Side-chain swaps in a minibinder against a cupin domain

The target was a cupin domain-containing protein from Halobacteria.

Target sequence: MNTDQDDTQMFDQGIIHVDSGESVTRHVHRYSGETFYGLEGEGEIVVDGEAVPCHADEHLVFIPPGVPHYPRNPDDADGTFRAMFVHSPAIINGDTYTVDEDGNLIDGEK

Starting minibinder: MSEGELSIKLIKFSENLSEELKRRLREALEEAVRRLRERREGAGRIAAIRAIALAINQVLQGTPPKKRYIADISFDEDTGEFDLEIREVN

Folding the sequences together gives this model.
């Protein structure tokens, strides 16, 4: 990343897997925007307390920096929820924090 | 072979988006598609979606939005064409 050029680190990506009835921990990115694209199932991204659909092959969900969010697979959903995520720019140290429903930092690495 | 090349057939925006935001999004999306085609490196669906996501996110990141955004996408696997509707949701 920081060895020869910065534009090669303009993003990172991965895939989340969320079992029925589970959620990823609510968090905030300080510097990076995040986009989810549905790959499997009928999951949701809860963005600032509001559930936004992220269904396979149908939705892109955009989350700006500073907005609390978390992926969720409703317990009445059948099967696994998978989505691709992209951070832009790529996540750096100090970017990501876990928060509770009121936006307060939750201590610890979880 | 030219299958799977990214092609934007239609971009729509909900009425709540400002004209400046619509203009920026359209420009960014068209540039992203142009770049992907010039590279000729796997015009597969995931690479195309990533390019779209990066283009949109970059525009949205420049001004903190007060509302959430979602894009409905309709993909034609045979032609590589897609429709995109970017809208504001509650």

All structures and changes in binding described here came from computation, not measurement.

The first trial, I49A+R50P, was computed to be strongly unfavorable. In the binder's second helix, I49 had rested against the target's Y37 and M84, while R50 touched its F11 and hydrogen-bonded to its Q13. The variant could not be placed reliably. Alanine removes hydrophobic surface and proline disrupts helices, so either swap could have been responsible.

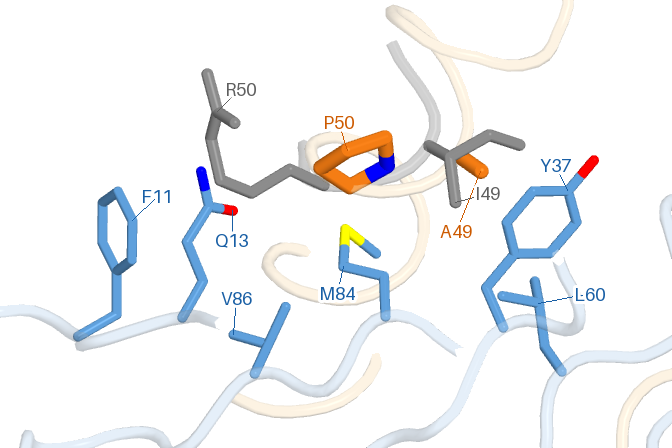
I49A+R50P near target F11, Q13, Y37 and M84, with old side chains gray, new ones orange and target residues blue. Here and below, any dashes link polar atoms that lie close in one sampled model; the text follows the consensus of the predictions, so the two can differ.

N57Y+Q61N was far inferior by the score to the starting design. Further along that helix, N57 and Q61 had hydrogen-bonded to the target backbone at G33 and S88, respectively. No dependable binding arrangement emerged; tyrosine may have fitted poorly, or the shorter asparagine may have fallen short.

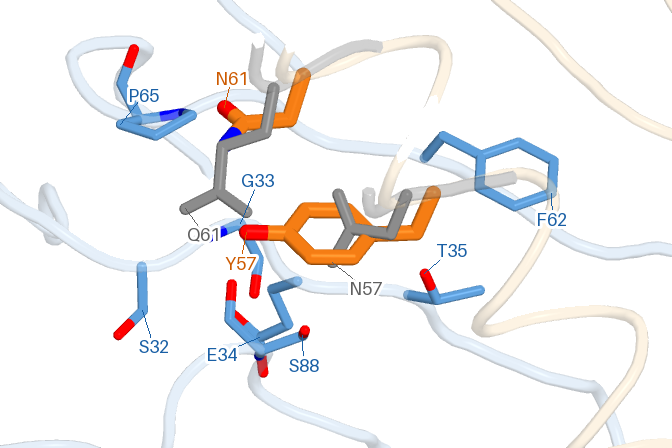
N57Y+Q61N laid onto the earlier pose, near target G33, T35 and S88.

A71W was computed to be very unfavorable. A71, in the binder's second strand, had lain against the target's L60 and shared a backbone hydrogen bond with it. With tryptophan, the binder's position became uncertain, suggesting too little room for a large ring where the strands paired.

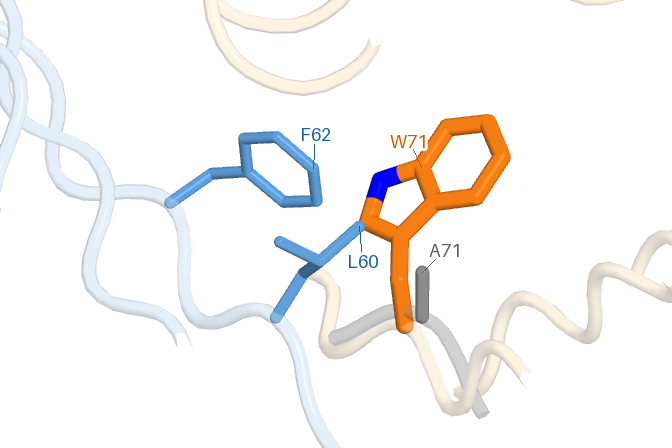
A71W laid onto the earlier pose, beside target L60 and F62.

By the score, I56L+I73L was greatly inferior. Helix residue I56 had contacted the target's F62, whereas leucine only grazed the target's L60. On the strand, L73 kept the backbone bond to the target's E58 but lost the packing against it. Since these residues are isomers, shape probably mattered.

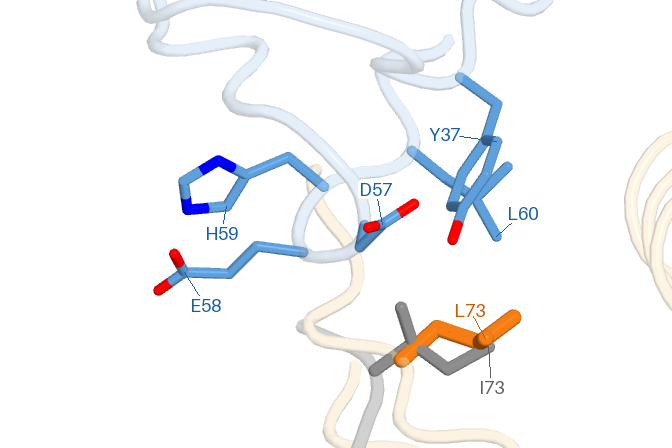
I73L beside target D57, E58 and L60.

R45M+N57H was computed to be highly unfavorable. Helix residue R45 had formed a salt bridge with the target's D57 and a hydrogen bond with its Y37, neither of which methionine could replace. N57 had bonded to the target's G33. Without a trustworthy model of the complex, the two effects could not be separated.

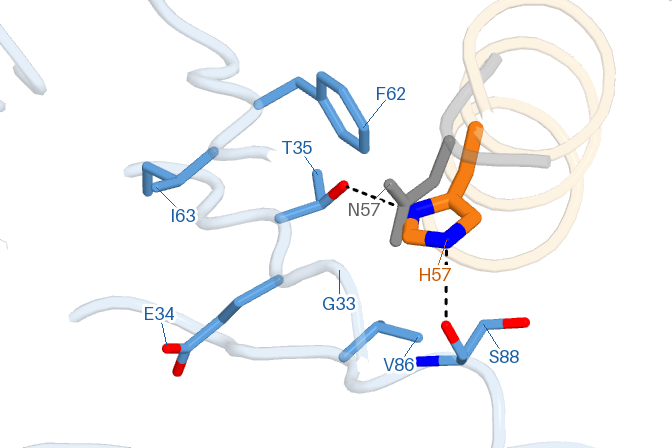
N57H near target G33, T35 and F62.

Y69V was superior by the score and became the current lead. This strand position kept its backbone bond to the target's F62 while giving up the tyrosine's packing there, and binder I73 gained contact with the target's L60. Valine suits strands, and its smaller size may have let the pairing settle better.

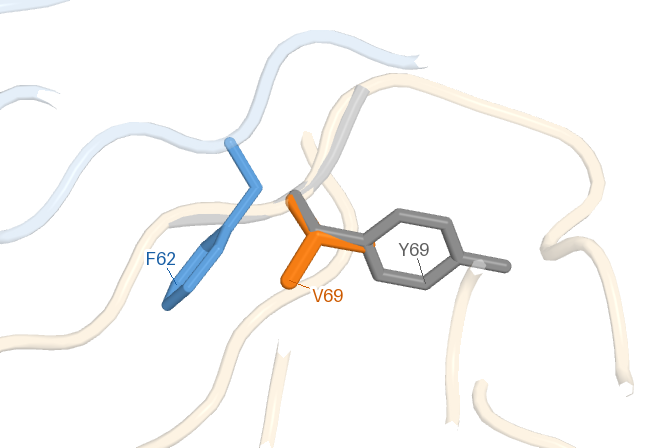
Y69V beside target F62.

The pair I46N+V69W was computed to be sharply unfavorable. Helix position 46 touched the target only lightly with either residue. Tryptophan restored packing against the target's F62, but binder I70 lost the target's V61, and binder I73 its L60. This was consistent with a large ring disturbing the strand, although I46N may have contributed.

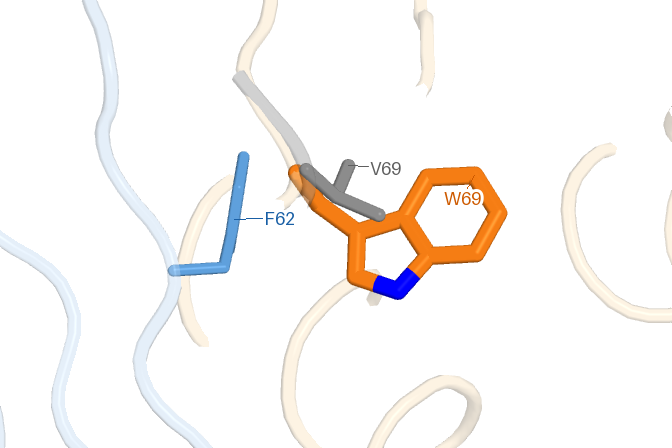
V69W beside target F62.

L17I+I70K proved inferior by the score. Loop position 17 had no lasting target contact before or after. Strand residue I70 had nestled among the target's V52, P53, H59 and V61, while lysine merely brushed its L60. A charged side chain probably suited this largely nonpolar patch poorly.

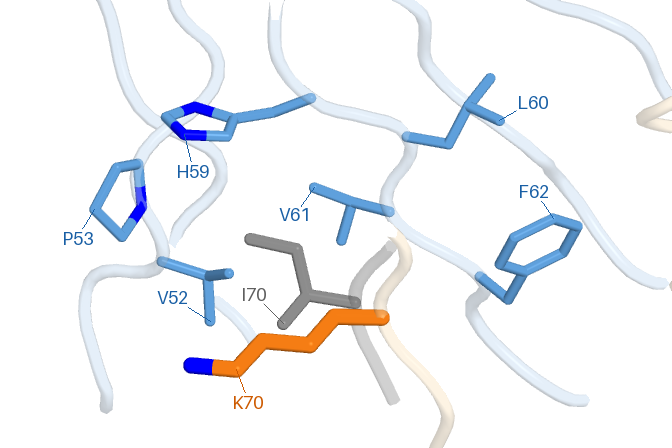
I70K near target V52, P53, H59 and V61.

L54R+N57D was computed to be strongly unfavorable, with no reliable placement. In the current lead's helix, L54 lay against the target's F11 and V86, and N57 against its F62 and S88. Both swaps put charges beside hydrophobic groups, a plausible cost.

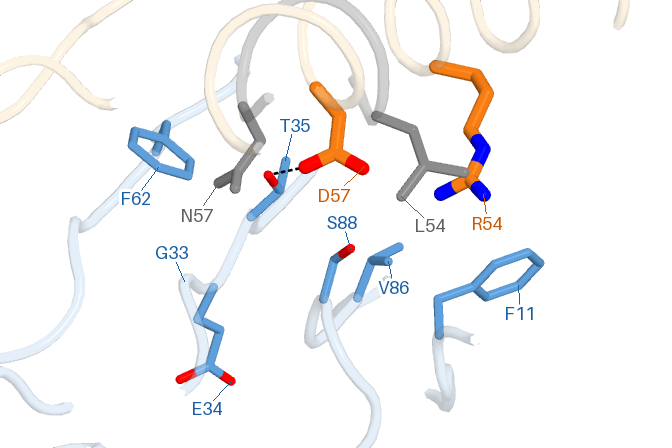
L54R+N57D near target F11, F62, V86 and S88.

R50Y+A71Y came out far inferior by the score. R50 had met the target's F11 and Q13, and A71 had paired with its L60 backbone, but the variant's position was unresolved. The earlier A71W result made crowding at 71 a likely cause, without clearing R50Y.

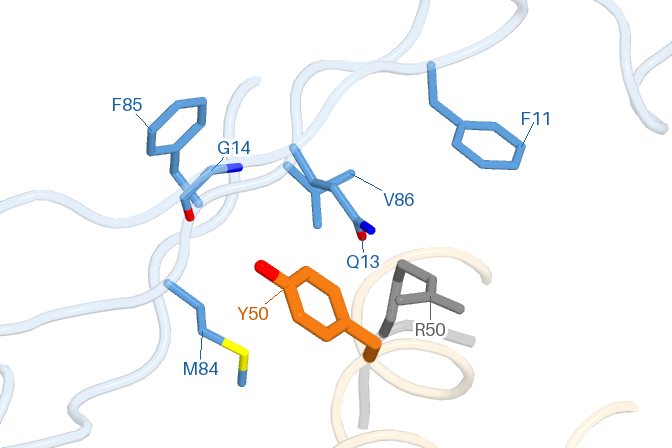
R50Y near target F11, Q13 and M84.

R68A+E85T was computed to be favorable, and the current lead now carried both swaps along with Y69V. Loop residue A68 touched the target's V47, as arginine had, while position 85, in the third strand, still had no stable target contact. Binder P64 and P65 newly met the target's P64, and binder P65 also reached its F62. The loop may have settled closer, but neither swap was tested alone.

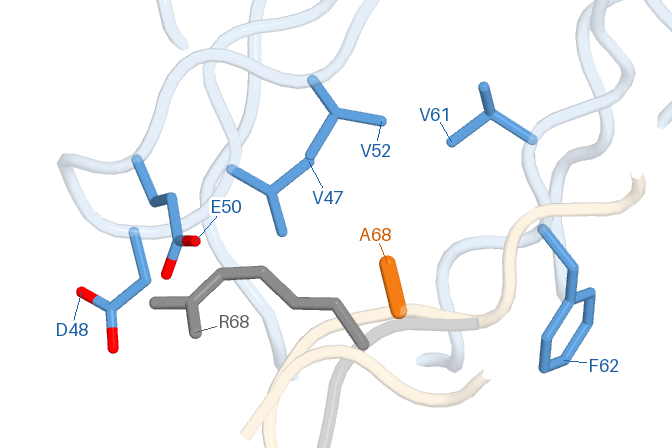
R68A near target V47, D48 and E50.

R50G+Q61S was computed to be about neutral, leaving the current lead in place. Glycine gave up the target's F11 and Q13, and serine preserved the hydrogen bond to its S88 backbone. Binder R45 lost its salt bridge, while binder N57 gained a bond to the target's V86 backbone. Gains may have offset losses, and arginine at 50 appeared dispensable here.

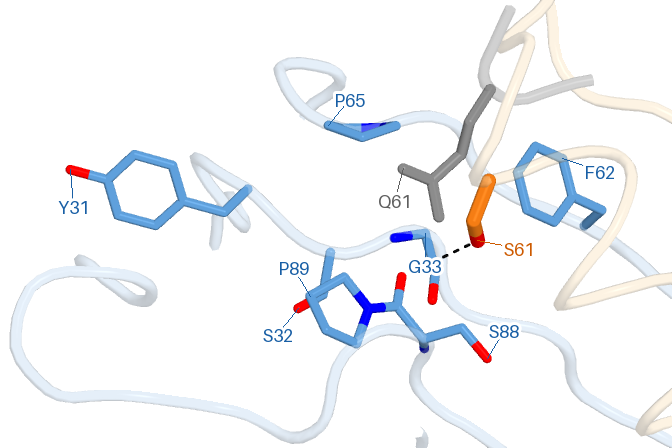
Q61S near target P65, S88 and P89.

Q61R+D72P was roughly level by the score and was not kept. R61 retained the bond to the target's S88 backbone, added another to that serine and reached the target's P89. On the strand, proline replaced D72's hydrogen bond to the target's H59 with packing. The added contacts brought no clear predicted benefit.

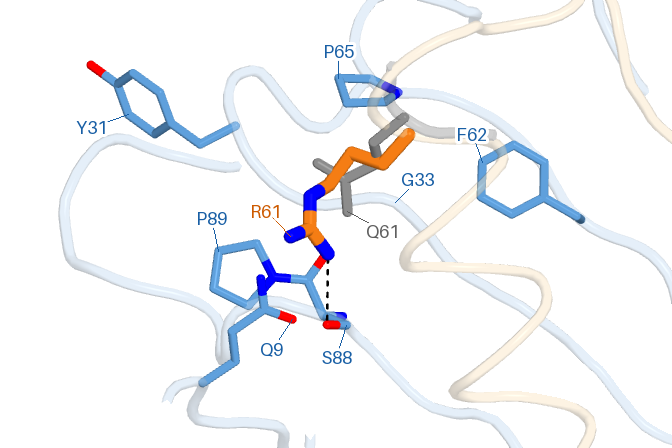
Q61R near target P65, S88 and P89.

K67H+I73K was computed to be heavily unfavorable. Loop residue K67 had touched the target's D48 and formed a salt bridge with its E50; histidine did neither. K73 kept the backbone bond to the target's E58 and hydrogen-bonded to its Y37, but lost isoleucine's contact with its L60. Either the lost charge pair or the lost hydrophobic contact could have mattered.

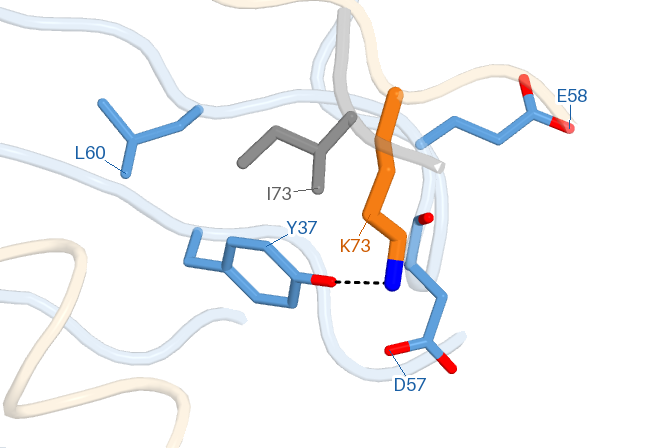
I73K near target Y37, D57, E58 and L60.

By the score, I49F+P65Q was far inferior. Phenylalanine still met the target's Y37, but glutamine only skimmed its F62 and P64, where the loop proline had rested. Binder Q61 also lost its bond to the target's S88. Removing proline may have loosened the loop, or the larger F49 may have nudged the helix.

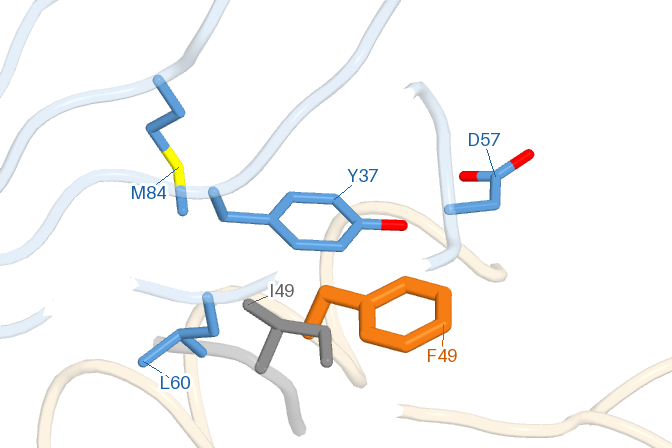
I49F near target Y37, L60 and M84.

N57V+A71H was computed to be very unfavorable. Valine exchanged asparagine's hydrogen bonds to the target's G33 and T35 for packing against its T35 and V86. Histidine kept the backbone bond to the target's L60 and pressed against that residue. Bulk at 71 was again suspect, though valine is also a poor helix former.

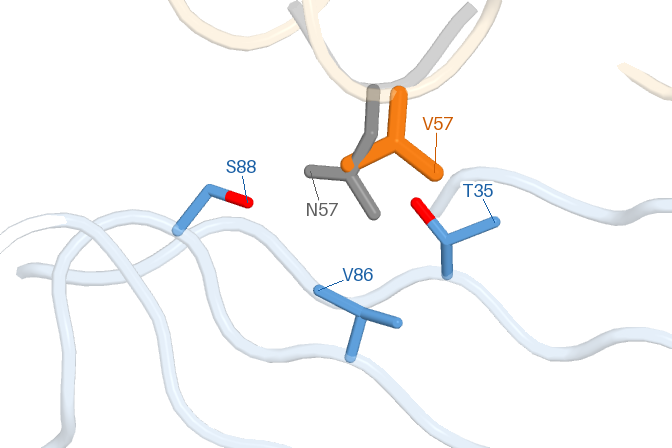
N57V near target T35, V86 and S88, with the old binder laid onto the new pose.

I46Q+N57L was superior by the score and became the current lead. Q46 hydrogen-bonded to the target's D57, where isoleucine had made only glancing contacts nearby. Leucine gave up N57's hydrogen bonds and lay against the target's T35 and V86. The binder shifted, and its R50 took over from R45 the salt bridge to the target's D57. Valine had reached the same residues as leucine, so the difference might reflect leucine's helix preference or the accompanying swaps.

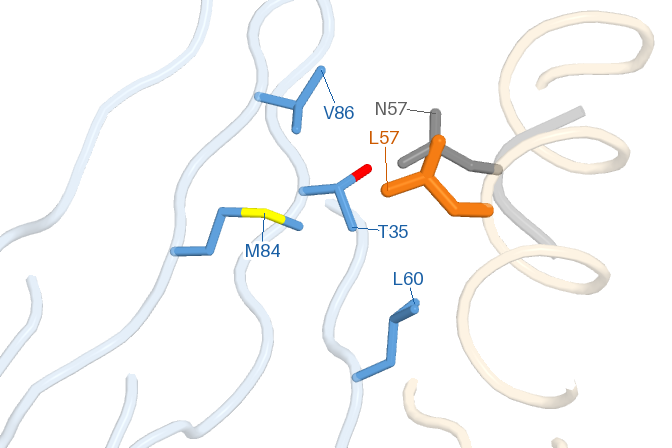
N57L near target T35 and V86, with the old binder laid onto the new pose.

A68L+I70Y was computed to be strongly unfavorable. L68 added the target's V47 to alanine's contact with its I63. Tyrosine, however, kept the target's V52 and V61 while losing its P53 and H59, and binder V89 lost the target's V47 and V52. Extra bulk at either position may have spoiled the fit.

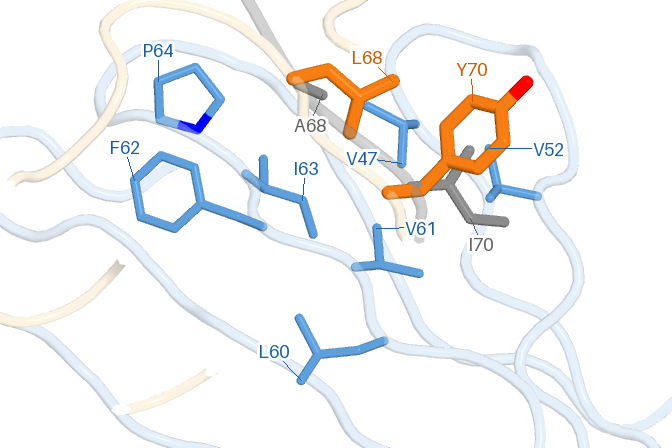
A68L+I70Y near target V47, V52, V61 and I63.

The best design overall carried I46Q+N57L+R68A+Y69V+E85T. It was far superior to the start by the score, and its interface was predicted with confidence.

Final minibinder: MSEGELSIKLIKFSENLSEELKRRLREALEEAVRRLRERREGAGRQAAIRAIALAILQVLQGTPPKKAVIADISFDEDTGEFDLTIREVN

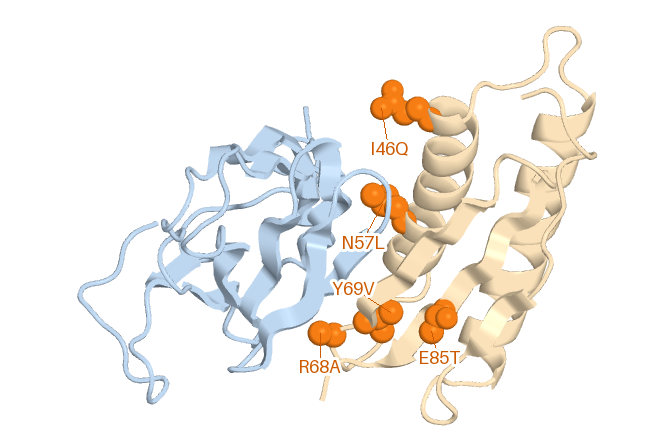
The whole final complex, with the target pale blue, the binder pale orange and side chains that differ from the start as orange spheres.

Against this target, the predictions favor a strand whose positions 69, 71 and 73 pair with the target backbone at F62, L60 and E58. They prefer compact valine at 69 and alanine at 71, with isoleucine at 73 and at 70, where it covers the target's V52, P53, H59 and V61. In the preceding loop, they favor a small residue at 68 and proline at 65, beside the target's F62.

On the helix, the predictions favor Q46 and R50 as polar partners for the target's D57, isoleucine at 49, and leucine at 57 against the target's T35 and V86, though Q46 and L57 were only tested together. Position 61, by the target's S88, appears to accept polar side chains of different lengths. The predictions argue most directly against large rings at 71 and, from paired swaps, against proline within the helix and charges beside the target's hydrophobic patches.